# Fitting a minibinder to a cofactor biosynthesis domain

How can a small helical protein hold a surface where greasy methionines lie beside polar side chains and exposed backbone? Nonpolar groups gain from being covered, but a polar group that loses its water needs a new hydrogen-bond partner. That is the problem posed by this site on a bacterial dinitrogenase iron-molybdenum cofactor biosynthesis domain-containing protein.

Target: MFKSLFIIMAPDGDPSKHRATITTDKAEVTAVFIEMMNFDQAVDVAKDMVQKQGVQSVYLCAGFTHQAVARIASAVGGRAAVQVARGDVPSTMLAGEILTKEGWFEEEG

Starting binder, 89 residues: SNDEYKDRMAEEIFRLIRRAARSPEGMKAVMKRMERLFEEFENRVKDPEDREDVRYMRREFRKGAREGKNSYMTGVMYAFMLFVIQSAN

This is the structural model for those sequences.
């Protein structure tokens, strides 16, 4: 069984509430939302899922800083792969415009 | 380090995005700082294709400003933030 974790962000993300698991005969993936830019939550989720759930690969959405990736890699200690998504400039410009129109950047007063 | 520099720049861009997204006045308040950040990073990148991507984003940011398209401009700022994070150098 190949077990993976996908960590994604939302301004209202709560890793204790917002998760889902999809399973086949050969693979299991869990998607978990964290609060946007709350990298402490990402470290805790990755560590817990690797240690307690046997996750073998962690996929991070775009927007994780180098320090955040380094912290996650350290926390899993080589027991799981850690990879980060990348996107093309025109596509990320569109994604950013969509997120702006959806109010994703208005949470801090 | 280079990673620390890029992380700090990305964190600043994120704060500017939040300020810009709140109102048209917020966007106006961040435009000069955003132009300095575009220029600073354009001068830093060594790969010609990466440098052209920064120039493209700068042109689109200015185009958005001329057309009053604040959400588009914020989208460009977002793409630039991710570009800084994802850049090899």
């Amino acid at each position: 069984m190949f077990k993976s974790l996908f960590i994604i962000m939302a301004p209202d993300g709560d890793p204790s509430k917002h998760r889902a698991t999809i399973t086949t005969d050969k693979a299991e993936v869990t998607a978990v939302f964290i609060e946007m830019m709350n990298f402490d939550q990402a470290v805790d989720v990755a560590k817990d899922m690797v240690q307690k759930q046997g996750v073998q690969s962690v996929y991070l959405c775009a927007g994780f800083t180098h320090q955040a990736v380094a912290r996650i890699a350290s926390a899993v200690g080589g027991r799981a792969a850690v990879q980060v998504a990348r996107g093309d400039v025109p596509s990320t410009m569109l994604a950013g415009e969509i997120l702006t129109k959806e109010g994703w950047f208005e949470e801090e007063g | 380090s280079n990673d620390e520099y890029k992380d700090r720049m990305a964190e600043e861009i994120f704060r500017l995005i939040r300020r810009a997204a709140r109102s048209p006045e917020g966007m106006k308040a961040v435009m000069k700082r955003m132009e300095r950040l575009f220029e600073e990073f354009e001068n830093r990148v060594k790969d010609p294709e990466d440098r052209e991507d920064v120039r493209y984003m700068r042109r689109e940011f200015r185009k958005g400003a001329r057309e009053g398209k604040n959400s588009y401009m914020t989208g460009v700022m977002y793409a630039f933030m991710l570009f800084v994070i994802q850049s090899a150098n």

Nothing here is measured: all structures and outcomes come from computational prediction.

The binder meets the target with helices 1, 3 and 4. Each round makes changes to the incumbent, the best design so far, and is compared with it. Changes always refer to the binder, and target residues are marked as such.

## Round 1: D3S+L82F+V84I

What follows from a smaller side chain in helix 1 and larger ones in helix 4?

Result: The predicted effect is negative, and the starting design stays. Binder F82 keeps leucine's contacts with target A62 and T92 and adds G63, while positions 3 and 84 relate to target H66 as before. The contacts do not explain the decline.

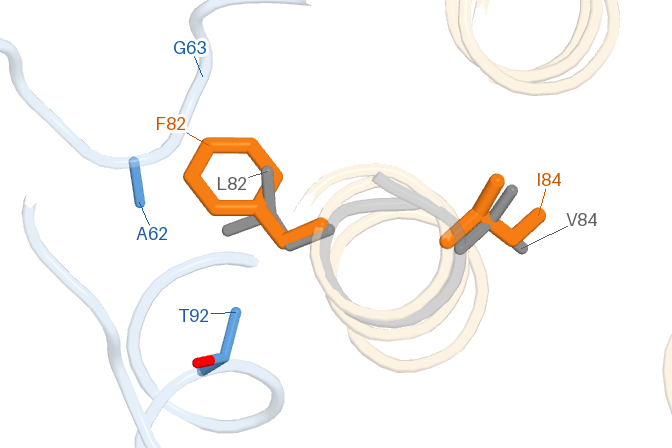
L82F+V84I near target A62, G63 and T92, with old side chains gray, new ones orange and target residues blue. Only one of the repeated predictions is pictured each time, with dashes for its possible hydrogen bonds; a bond that most other predictions lack is treated as absent in the text.

## Round 2: D7P+Y72S+V76A

How does the binder fare with proline in helix 1 and less bulk in helix 4?

Result: Predicted binding is much weaker. Binder D7 hydrogen-bonds to target H66 and to the backbone of H66 and Q67; proline merely rests against Q67, and binder D3 and K6 lose H66. Serine also gives up Y72's packing on target M93 and E97. Either loss could matter.

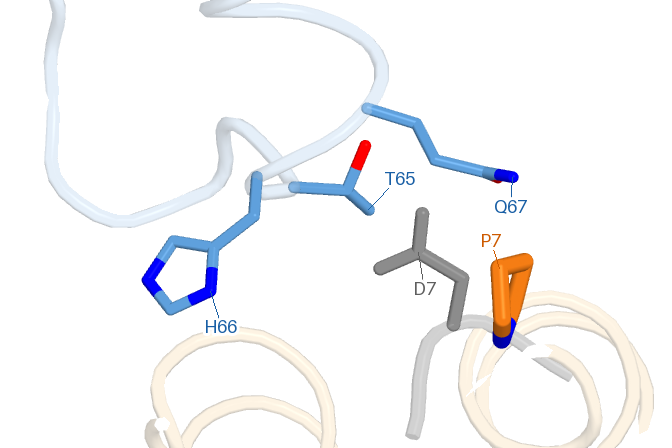
D7P beside target T65, H66 and Q67.

## Round 3: F14Y+E60Q+S71T

What do conservative changes across the interface helices achieve?

Result: They are predicted to be neutral, so the incumbent stays. Like phenylalanine, binder Y14 lies against target M36, M37 and F105, and binder Q60 still meets target M93. Threonine 71 extends serine's contact with target K101 to E97 and T100, without evident benefit.

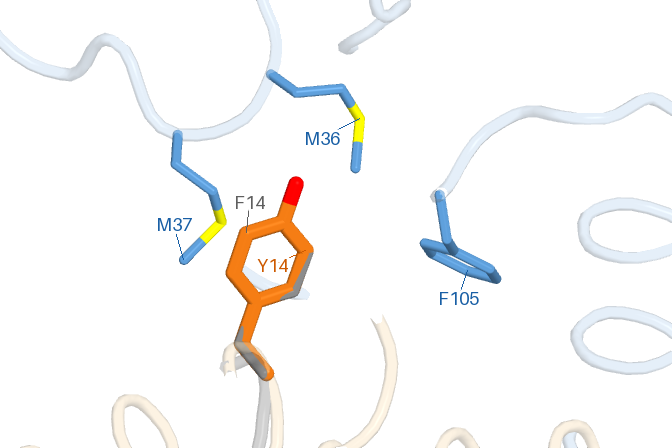
F14Y with target M36, M37 and F105.

## Round 4: F14Y+R18Y+F83Y

What if tyrosine fills all these positions?

Result: Predicted binding is about the same, and nothing is adopted. Binder Y14 keeps the target methionines but loses F105. Position 18, previously against target E108, now also reaches F105 and E107, perhaps compensating. Binder Y83 retains target V89.

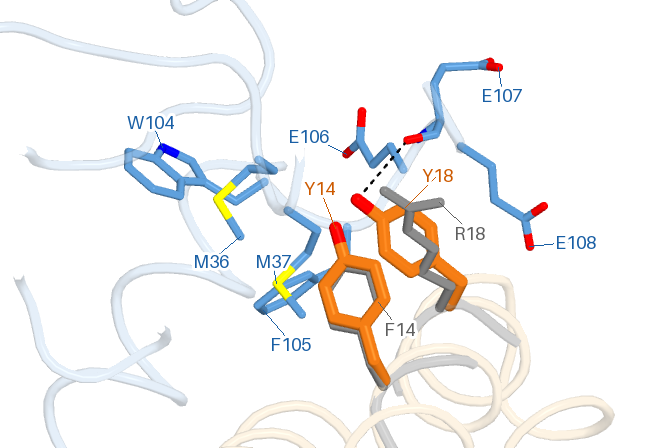
R18Y+F14Y with target M36, M37 and the stretch from W104 to E108.

## Round 5: D53S+G75I+A79G

What happens when helix 3 loses a charge and helix 4 redistributes its bulk?

Result: The set is predicted to be strongly deleterious. No reliable bound arrangement emerges, so new contacts cannot be read. In the incumbent, binder D53 touches target V89, A79 meets target T92 and M93, and G75 skims the target helix from T92 to T100. Isoleucine may not fit that narrow gap, though its effect is not isolated.

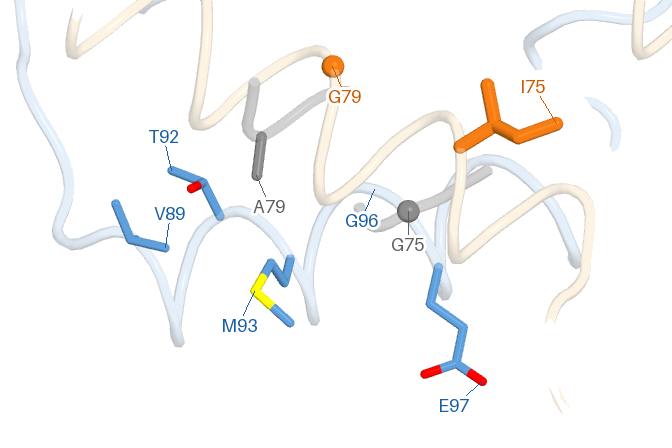
G75I+A79G, with the variant laid onto the incumbent's pose, near target V89, T92, M93, G96 and E97.

## Round 6: I85L

Does moving a side-chain branch near the end of helix 4 matter?

Result: This variant is expected to be a stronger binder and becomes the incumbent. Both residues pack against target G63 and make a backbone hydrogen bond to target H66, so the contacts leave the gain unexplained. Leucine generally suits helices better than β-branched isoleucine and may sit more comfortably against this loop.

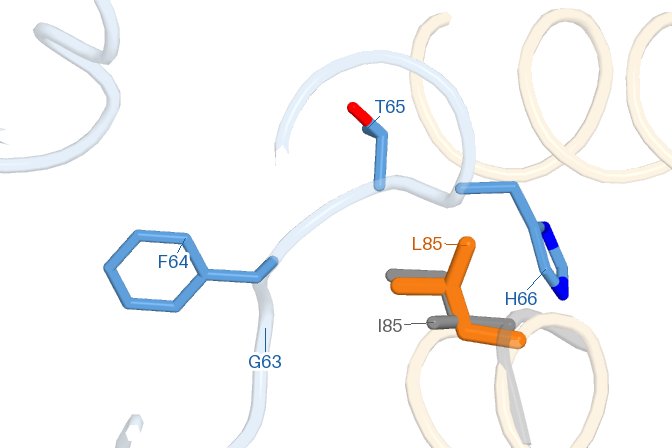
I85L beside target G63, F64, T65 and H66.

## Round 7: D7Y+F14L+R18Q

How does helix 1 respond to gaining one ring and losing another?

Result: The predicted effect is strongly negative. Binder Y7 touches target T65 without aspartate's hydrogen bonds, and binder D3 and K6 again leave target H66. Leucine 14 keeps target F105 but misses M36 and M37. A new hydrogen bond from binder Q18 to target E107 apparently cannot offset these losses.

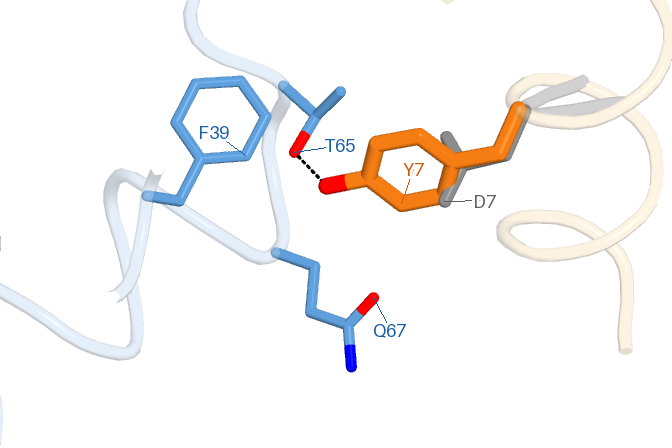
D7Y, with the old binder laid onto the new pose, near target F39, T65 and Q67.

## Round 8: R18A+G75P+F83M

What comes of proline within helix 4, alongside lighter side chains elsewhere?

Result: A much weaker binder is expected. Binder P75 presses on target G96 and E97, which glycine only grazes, while A18 and M83 largely withdraw from target F105 and V89, respectively. Binder F14, Y56 and S71 also lose contacts. Proline may both crowd the gap and distort its helix.

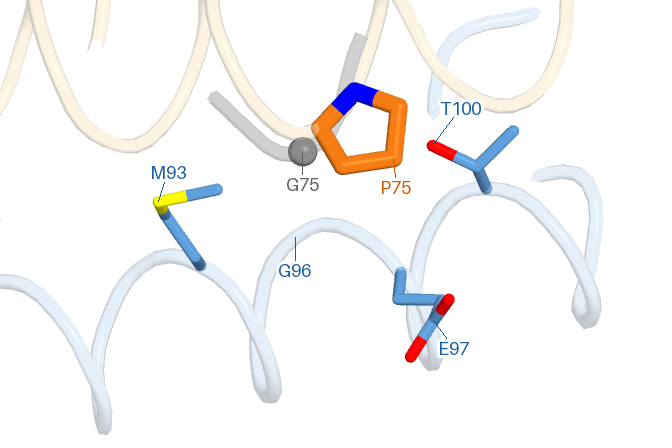
G75P facing target M93, G96, E97 and T100.

## Round 9: D3N

Does the charge near the start of helix 1 matter?

Result: Removing it is predicted to be neutral, and D3 stays. Asparagine lies against target H66 just as aspartate does, suggesting that this contact does not depend on charge.

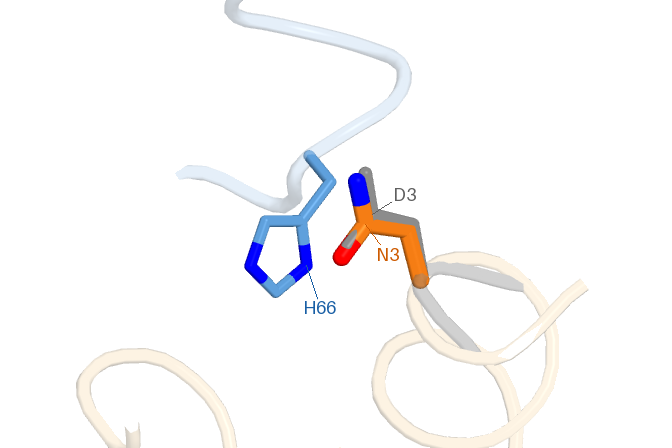
D3N beside target H66.

## Round 10: D7E+M57L+T74I

How does a longer acid combine with branched hydrophobic residues?

Result: Predicted binding is far weaker. Binder L57 adds target M93 to its V89 contact, and I74 adds target F105 to T100. However, E7 hydrogen-bonds to target T65 instead of H66 and Q67, and binder D3 and K6 lose H66. Glutamate keeps the charge, but its extra length probably spoils the geometry.

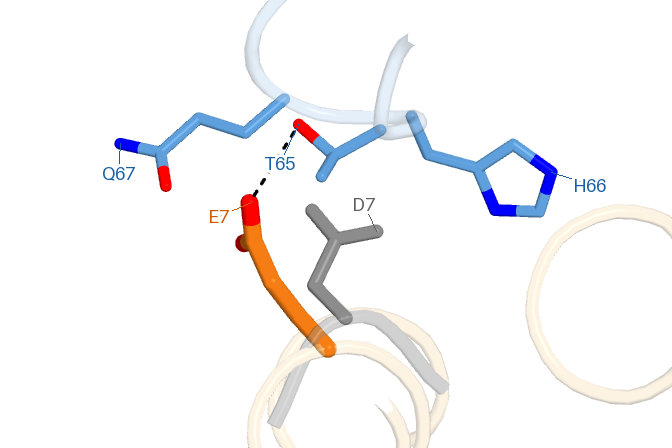
D7E with target T65, H66 and Q67.

## Round 11: S71P+Y78L+L85K

What follows when helix 4 gains a proline and a lysine and gives up a ring?

Result: Together they are predicted to be highly deleterious. Binder L78 retains target G96 and F105 but loses tyrosine's reach to A95 and L99. Binder P71 adds target T100, and K85 gains a hydrogen bond to the target G63 backbone. Lost packing or the cost of partly burying lysine could outweigh those additions.

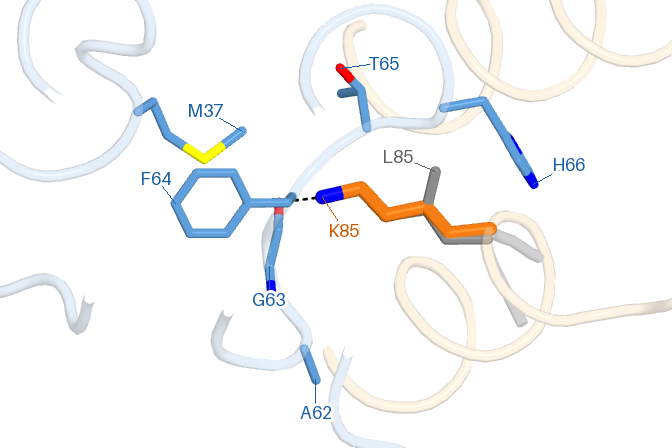
L85K near target M37 and the stretch from A62 to H66.

## Round 12: D7E+A79D+L82M

What is the effect of lengthening one acid and adding another in helix 4?

Result: It is predicted to be strongly negative. Binder E7 makes none of aspartate's hydrogen bonds. Replacing A79 puts a carboxylate against target V89, T92 and M93, a largely nonpolar patch where shedding water is probably costly. Binder M82 keeps target T92 and trades A62 for G63.

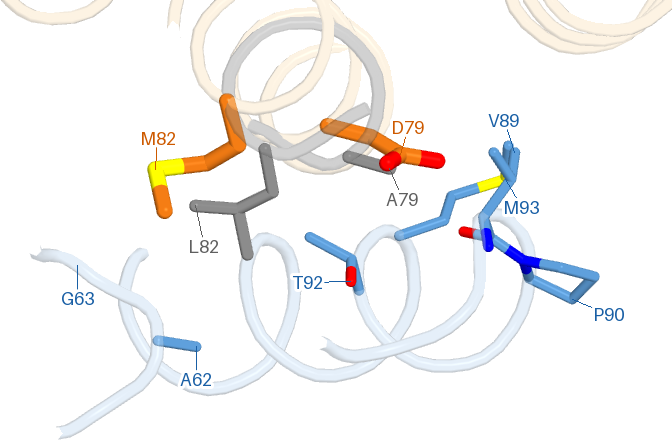
A79D+L82M near target A62, G63, V89, P90, T92 and M93.

## Round 13: I17R

How does arginine compare with isoleucine at this helix 1 position?

Result: Predicted binding is weaker. Both touch target F105, but with arginine present, binder Y78 loses that ring, even as T74 gains a hydrogen bond to target T100. A compact hydrophobic residue seems to support this cluster better than a long, charged one.

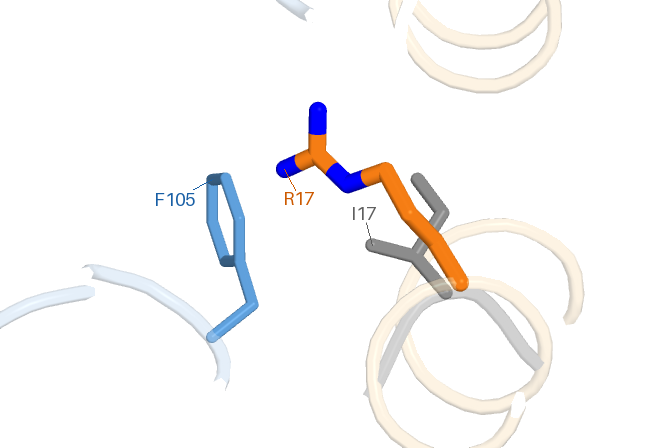
I17R against target F105.

## Round 14: D7Y+F14L+Q86Y

What happens when changes in helix 1 accompany a ring at the end of helix 4?

Result: This variant is expected to be a far weaker binder. Glutamine 86 rests on target R86, whereas tyrosine hydrogen-bonds to it and to the target A62 backbone. Yet binder Y7 has no persistent target contact, D3 and K6 lose target H66, and L14 again misses target M36 and M37. The helix 1 losses probably dominate.

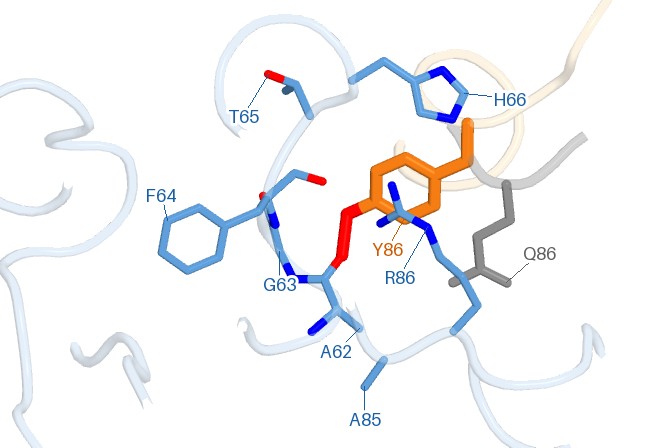
Q86Y with target A62 through H66, A85 and R86.

## Round 15: T74I+A79G+M81R

How does helix 4 fare with isoleucine, glycine and arginine along it?

Result: The combination is predicted to be beneficial and becomes the incumbent. Binder M81 has no lasting target contact, but arginine lies along target M37 and hydrogen-bonds to the G63 backbone, suiting both its hydrocarbon stem and its polar tip. Binder I74 adds target F105 to T100. G79 largely releases target T92 and M93, and binder Y72 and F83 lose target M93 and V89, respectively.

No single change can take the credit. T74I and A79G also appear in rounds 10 and 5, which suggests that their companions there cause those setbacks.

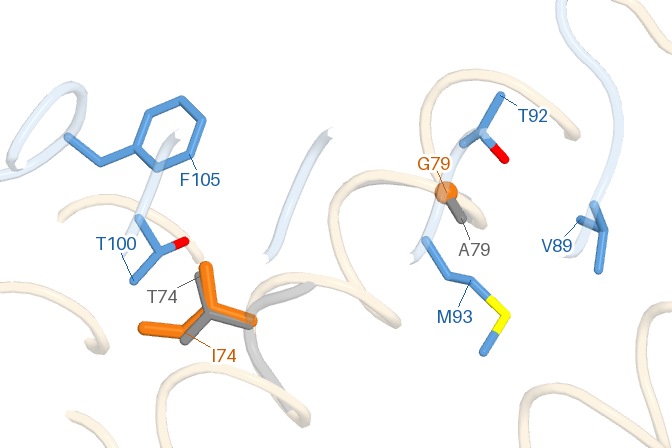
A79G+T74I near target V89, T92, M93, T100 and F105.

## Round 16: D3L

What does a hydrophobic residue do at the start of helix 1?

Result: The predicted effect is neutral, so D3 remains. Leucine touches target H66 as aspartate and asparagine do, suggesting little chemical preference here.

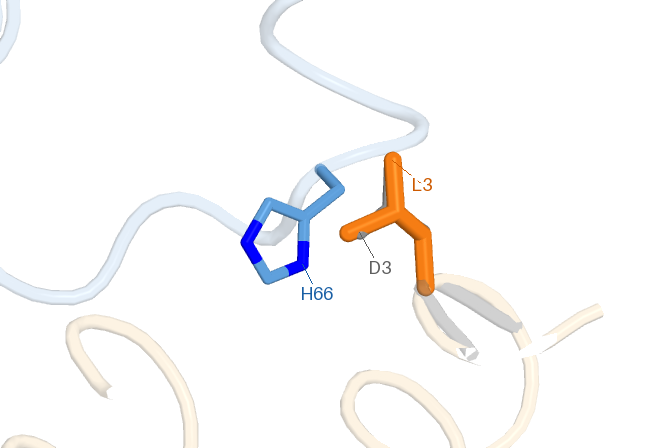
D3L beside target H66.

## What this target wants

The best design carries T74I+A79G+M81R+I85L. It has a confidently modelled interface and is expected to be a much stronger binder than the start.

Final binder: SNDEYKDRMAEEIFRLIRRAARSPEGMKAVMKRMERLFEEFENRVKDPEDREDVRYMRREFRKGAREGKNSYMIGVMYGFRLFVLQSAN

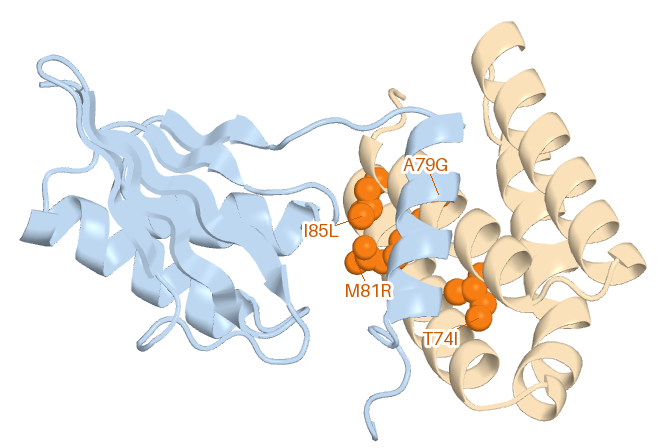
The final complex, with the target pale blue, the binder pale orange and side chains that differ from the start as orange spheres.

The predictions favor aspartate at binder position 7, hydrogen-bonded to target H66 and the H66 and Q67 backbone. Every replacement loses those bonds and accompanies much weaker predicted binding, although none is tested alone. Nearby position 3 is permissive.

Around target M36, M37, L99 and F105, they favor nonpolar cover: an aromatic ring at binder position 14, isoleucine at 17 and tyrosine at 78. Against target G63, leucine is preferred to isoleucine at binder position 85. Binder I74 and R81 are supported as part of a set with G79, while Y56, M57 and L82 maintain packing on the target's V89 to M93 stretch.

Where helix 4 crosses the target helix, the predictions favor glycine at binder position 75 and a small, uncharged residue at 79. They argue against arginine at 17 and, less directly, against bulk at 75, an acid at 79 and proline in the interface helices. Extra contacts seem to be a poor trade for disturbing the polar anchor or the hydrophobic cluster.